# A two-helix minibinder against a Romboutsia rhodanese domain

The starting design was a 68-residue minibinder, two helices joined by a loop, that lay across a largely hydrophobic face of a rhodanese domain from Romboutsia.

Target: MYIKLEDIKDEVTIDVRSKEEFEKMPLFKYNVPVIDEKDHKLLKKYIMIAFPIILIGLIKNRKNIKRDLLRLSNNKEKTIVLGCSQGRLRSPIVAFYSRCLGIDTKILEGGIKQYFKPVKKGIKKWFSI

Starting design: HDEEEEEEMKKAKKMYNKLMKKVKKKLKKLVKKLKKGEDVDEDEVKDVIASIKTTAKYGKKMEKLFNQ

All structures and binding effects were evaluated by computer modelling rather than measured.

In the middle of the interface, binder Leu27, Leu30, Val45, Val48 and Ile52 covered the target helix bearing Pro52, Ile56 and Ile59. Near the binder's loop, its Leu34 met target Leu58, Arg62 and Tyr97. At the opposite end, binder Tyr16, Met20 and Ala56 rested on the target loop carrying Tyr46, Met48 and Ile49. Each trial was built on, and compared with, the best design so far, called the working design.

## The target's Tyr46–Ile49 loop and central helix

Trial 1, Tyr16→Phe + Val45→Trp, ranked far lower than the starting design. Binder Tyr16 had touched target Ile49, and binder Val45 had touched target Ile56 and Lys60. The variant could not be placed reliably, so the effects of the missing hydroxyl and the bulky indole remained unresolved.

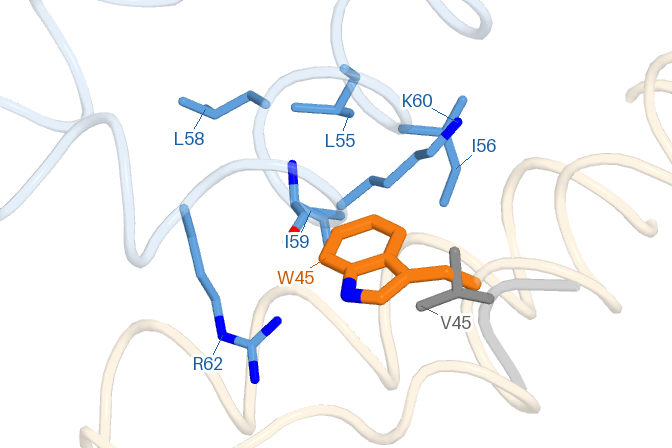
Val45→Trp, overlaid on the earlier pose near target Ile56, Ile59 and Lys60, with the old side chain gray, the new one orange and target residues blue. Dashes in these pictures mark polar contacts in a single prediction; some don't hold up in repeat predictions, and the text doesn't count them.

In trial 2, Gly59→Val was predicted to bind better and became the working design. This glycine in the second helix had only grazed target Met48, whereas valine packed against target Tyr46 and Met48, probably covering exposed nonpolar surface. Valine also suits a helix better than glycine does. Farther away, binder Glu42 gained a salt bridge to target Arg62.

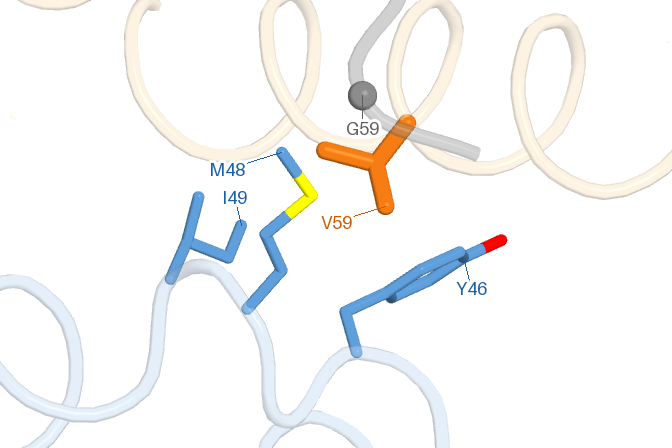
Gly59→Val beside target Tyr46, Met48 and Ile49.

Tyr16→Ile, trial 3, came out far behind in the prediction. The tyrosine had lain against target Met48 and Ile49, and without it no dependable pose emerged. A shorter, branched side chain may have been unable to reach the target loop from the first helix.

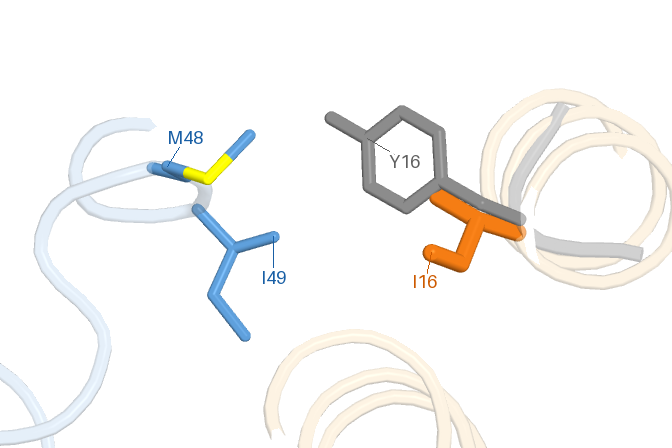
Tyr16→Ile with target Met48 and Ile49.

Trial 4, Val59→Leu, ranked about level, so valine stayed. Leucine kept the contacts with target Tyr46 and Met48 and extended to target Ile49, while binder Met20 lost touch with target Pro52. The site appeared to accept either aliphatic side chain.

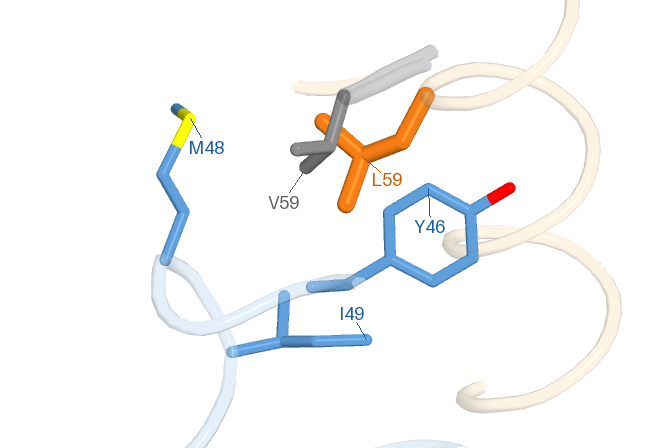
Val59→Leu next to target Tyr46, Met48 and Ile49.

## Around target Arg62

With Leu34→Val, trial 5 was expected to be a much weaker binder. From late in the first helix, leucine had reached target Leu58, Arg62 and Tyr97. Valine met target Ile59 and Tyr97 instead, and the salt bridge from binder Glu42 to target Arg62 disappeared. Both side chains are hydrophobic, so the difference probably lay in length and shape.

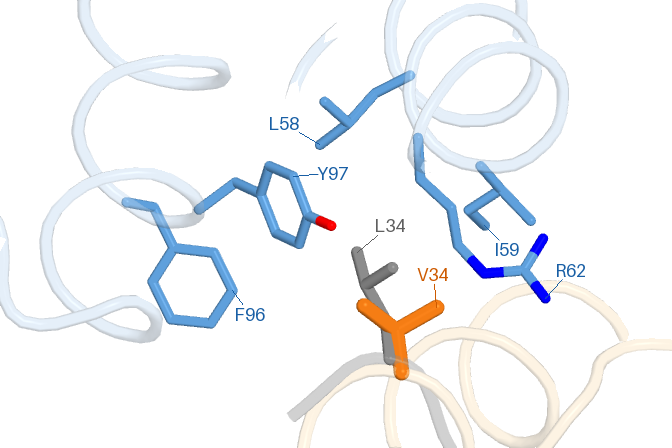
Leu34→Val among target Leu58, Ile59, Arg62 and Tyr97.

Trial 6, Val40→Ile + Ile49→Ala, ranked higher, and both replacements were carried forward. In the binder's loop, Ile40 still lay against target Arg62 and added a backbone hydrogen bond to it, while binder Val45 picked up target Ile59. Binder position 49 only skimmed the target before and after. A closer fit around the loop was plausible, but neither replacement was tested alone.

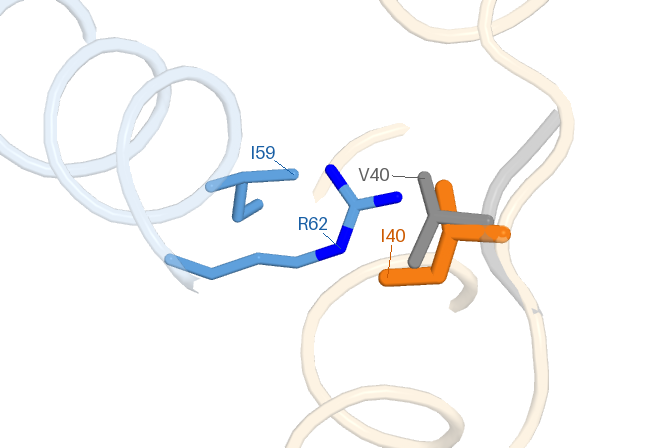
Val40→Ile beside target Ile59 and Arg62.

Leu34→Ile + Val45→Ser was predicted to bind far worse in trial 7. Like valine before it, binder Ile34 lost target Leu58 and Arg62, settling against target Ile59, Phe96 and Tyr97, and binder Glu42 again lost its salt bridge. The small, polar Ser45 of the binder hardly reached target Ile59 and Lys60, where valine had packed. Either loss could have contributed.

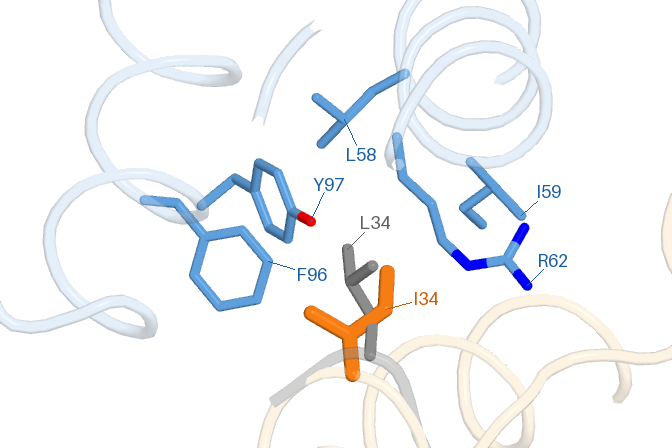
Leu34→Ile among target Leu58, Ile59, Arg62, Phe96 and Tyr97.

## Around target Ile49

Trial 8, Glu5→Thr + Thr55→Leu + Val59→Leu, came out ahead in the prediction and became the working design. Binder Leu55 packed against target Ile49, which threonine had only brushed, and binder Leu59 spanned target Tyr46, Met48 and Ile49. Binder position 5 had no lasting contact in either form. Binder Glu63 gained a hydrogen bond to target Tyr46, although binder Ile40 lost its own to target Arg62. Fuller hydrophobic cover of the target loop may explain the gain, which belonged to the set as a whole.

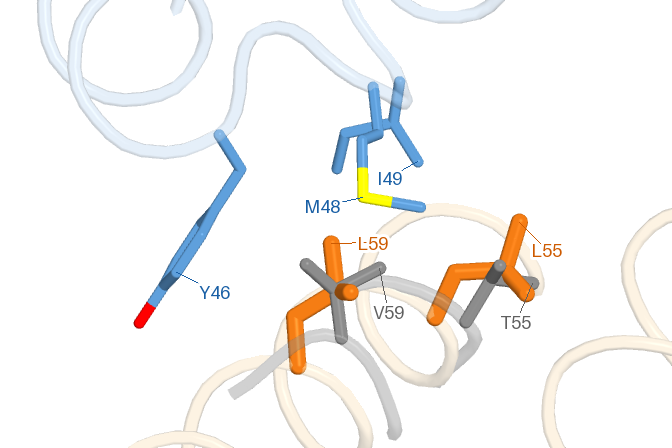
Val59→Leu and Thr55→Leu with target Tyr46, Met48 and Ile49.

In trial 9, Tyr16→Lys + Leu30→Arg + Ala56→Leu ranked far lower. Binder Lys16 gave up the tyrosine's contacts with target Met48 and Ile49, and binder Arg30 brought a charge to the nonpolar contact with target Ile59. Binder Leu56 kept target Tyr46 but exchanged target Leu42 for Ile49. Placing charges opposite hydrophobic surface was a likely cost, though the replacements were not separated.

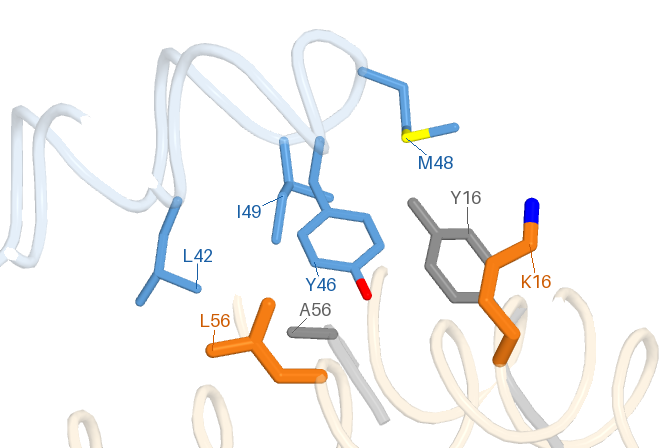
Ala56→Leu and Tyr16→Lys near target Leu42, Tyr46, Met48 and Ile49.

Leu55→Tyr alone, trial 10, was expected to give a much weaker binder. The tyrosine still touched target Ile49, but binder Tyr16 lost that same residue and binder Met20 lost target Pro52. The larger, rigid ring may have disturbed the seating of the neighbouring helix.

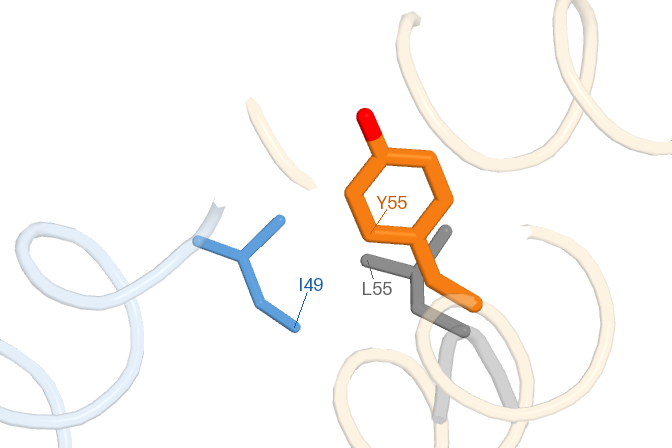
Leu55→Tyr beside target Ile49.

## Target Phe96, Cys100 and the binder's loop

Trial 11, Lys35→Val + Ile40→Trp, was predicted to bind worse. Both positions kept their partners: target Phe96 and Cys100 for binder Val35, and target Ile59 and Arg62 for binder Trp40. Binder Val45 slipped off target Ile56, but the contacts offered no clear explanation.

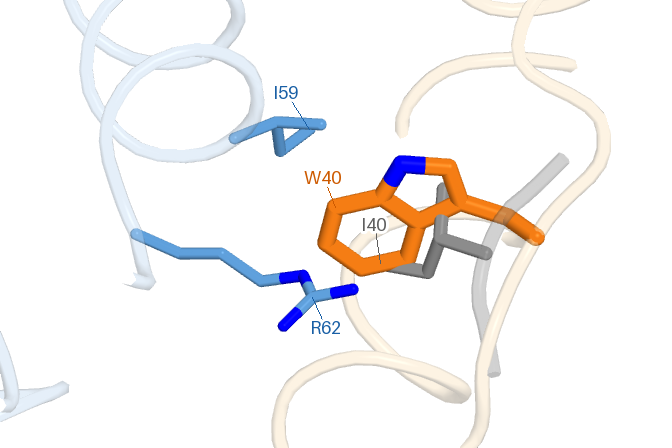
Ile40→Trp with target Ile59 and Arg62.

Lys35→Met left the ranking essentially unchanged in trial 12 and was not kept. Methionine lay on target Phe96 and Cys100 as lysine had, suggesting that this contact relied on the carbon chain more than the charge. Binder Val45 lost target Ile56 here too, so that loss alone seemed to matter little.

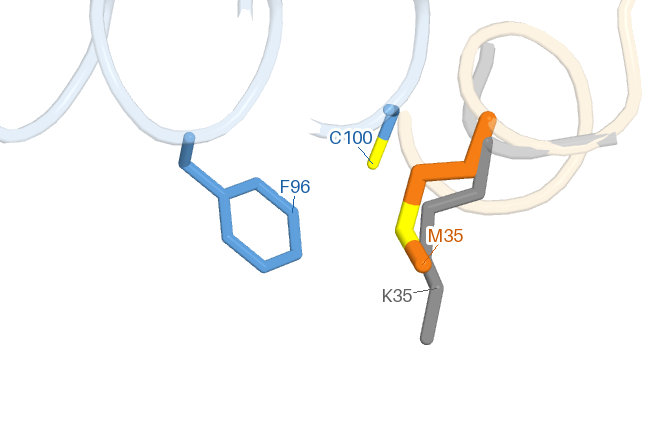
Lys35→Met next to target Phe96 and Cys100.

Trial 13, Lys35→Ile + Ser51→Val, also came out about even, and the working design stood. Binder Ile35 retained target Phe96 and Cys100, while binder position 51 made no consistent contact as serine or valine. This tolerance at position 35 pointed, indirectly, to the tryptophan as the likelier problem in trial 11.

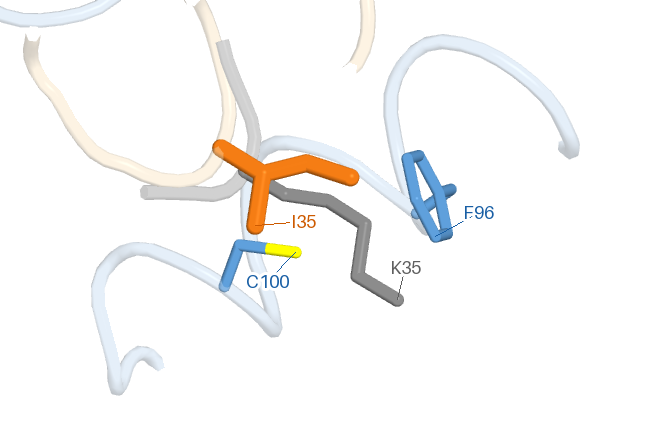
Lys35→Ile with target Phe96 and Cys100.

## Across the face, from target Leu42 to Arg62

Ala56→Val, trial 14, was predicted to bind about as well as the working design, and alanine was retained. Valine kept target Leu42 but lost target Tyr46, which binder Lys60 now touched. Binder Glu63 gained a salt bridge to target Lys45, while binder Tyr16 and Val45 shed some packing. These shifts may have cancelled out.

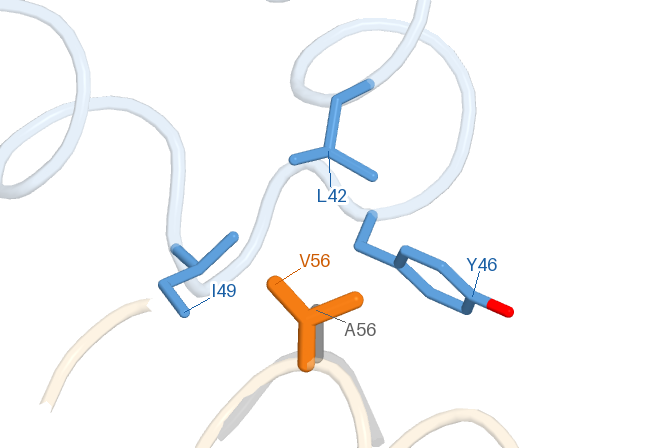
Ala56→Val near target Leu42, Tyr46 and Ile49.

In trial 15, Leu34→Phe + Ile52→Leu fell far behind in the prediction. Both new side chains kept the old partners, with binder Phe34 adding target Ile59 and binder Leu52 adding target Ile53. Along the first helix, however, binder Tyr16, Met20 and Leu27 lost target Ile49, Pro52 and Ile56, respectively. The altered shapes may have levered that helix out of position despite the local gains.

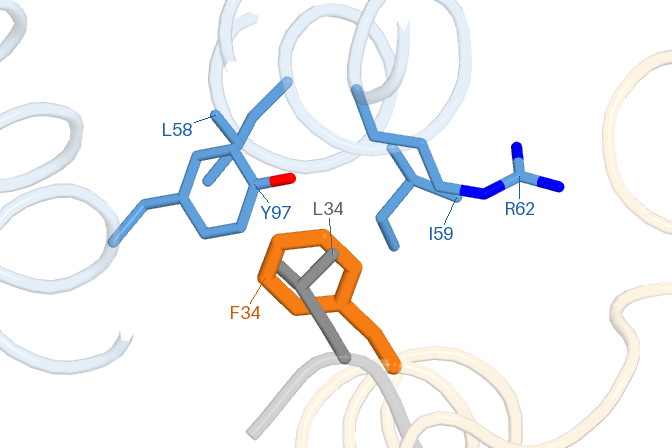
Leu34→Phe among target Leu58, Ile59, Arg62 and Tyr97.

Trial 16, Ile40→Val + Leu59→Gly, restored two starting residues and ranked far lower. Binder Val40 held target Arg62 but no longer reached target Ile59. Glycine abandoned the leucine's contacts with target Tyr46, Met48 and Ile49, and the hydrogen bond from binder Glu63 to target Tyr46 vanished. The result agreed with trial 2, although both ends of the interface were thinned at once.

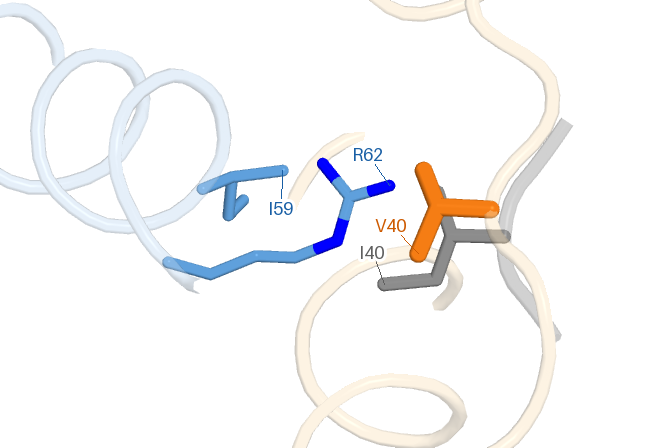
Ile40→Val beside target Ile59 and Arg62.

With Ile40→Trp + Ala56→Ile, trial 17 was expected to be a far weaker binder. Binder Trp40 again met target Ile59 and Arg62, and binder Ile56 added target Ile49 to the alanine's partners. Meanwhile, binder Met20 moved from target Pro52 to Ile49, and binder Val45 lost target Ile56 and Lys60. Extra bulk at both ends may have loosened the middle.

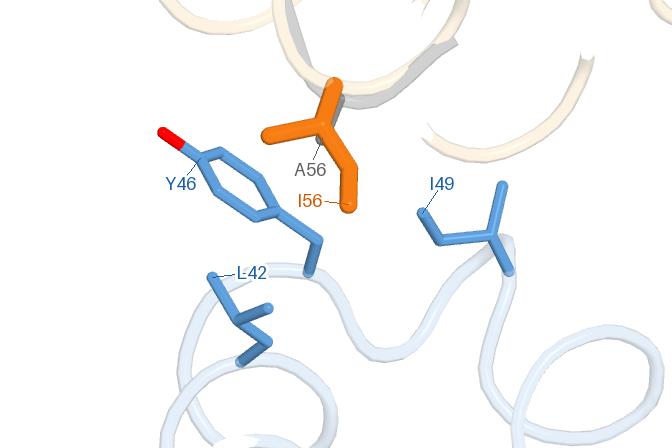
Ala56→Ile near target Leu42, Tyr46 and Ile49.

Trial 18, Leu30→Arg + Leu34→Met + Val45→Gln, was predicted to bind far worse. The original side chains had together covered target Ile56, Leu58, Ile59 and their neighbours. No trustworthy pose was found for the variant, so its contacts were unknown, but charged and polar groups would plausibly suit that hydrophobic patch poorly.

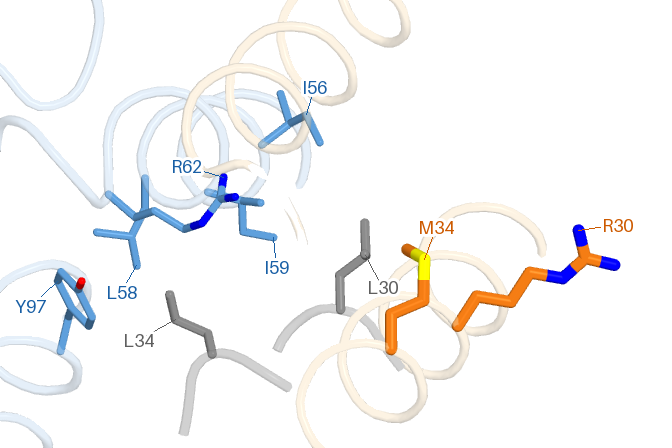
Leu30→Arg and Leu34→Met, overlaid on the earlier pose near target Leu58, Ile59, Arg62 and Tyr97.

## The whole interface

The best design was the one from trial 8, which ranked far higher than the start. It carried Glu5→Thr + Val40→Ile + Ile49→Ala + Thr55→Leu + Gly59→Leu, and its interface was modelled with confidence.

Final design: HDEETEEEMKKAKKMYNKLMKKVKKKLKKLVKKLKKGEDIDEDEVKDVAASIKTLAKYLKKMEKLFNQ

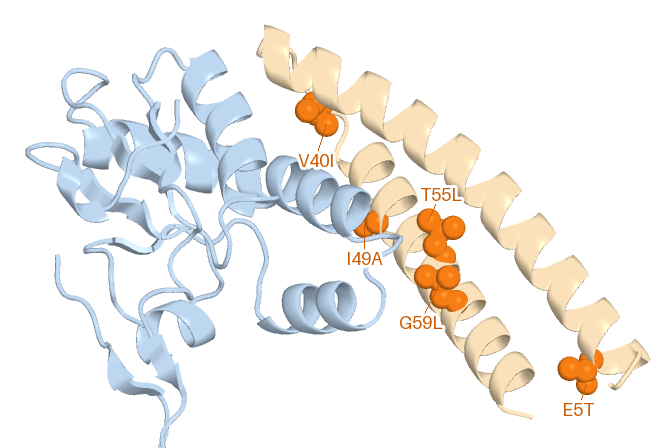
The final complex, with the target pale blue, the binder pale orange and the side chains that differ from the start as orange spheres.

The predictions favored a continuous hydrophobic face with closely matched side-chain sizes. In the middle, aliphatic binder residues Leu27, Leu30, Val31, Val45, Val48 and Ile52 covered the target helix from Pro52 to Lys60. Near target Arg62, the preferred binder arrangement was leucine at 34 and isoleucine at 40, with Glu42 supplying a salt bridge. On the target's Tyr46–Ile49 loop, it was binder tyrosine at 16, leucine at 55, a small residue such as alanine or valine at 56, and valine or leucine at 59. Binder position 35 accepted lysine, methionine or isoleucine.

Among single replacements in the binder, the predictions argued against shortening Leu34 to valine, exchanging Tyr16 for isoleucine, enlarging Leu55 to tyrosine or leaving glycine at 59. Combined replacements also cautioned, less directly, against arginine at 30, tryptophan at 40, polar or bulky residues at 45, and anything larger than valine at 56. Additional local contacts were not enough: the favored designs covered open nonpolar surface while keeping both helices seated on the target.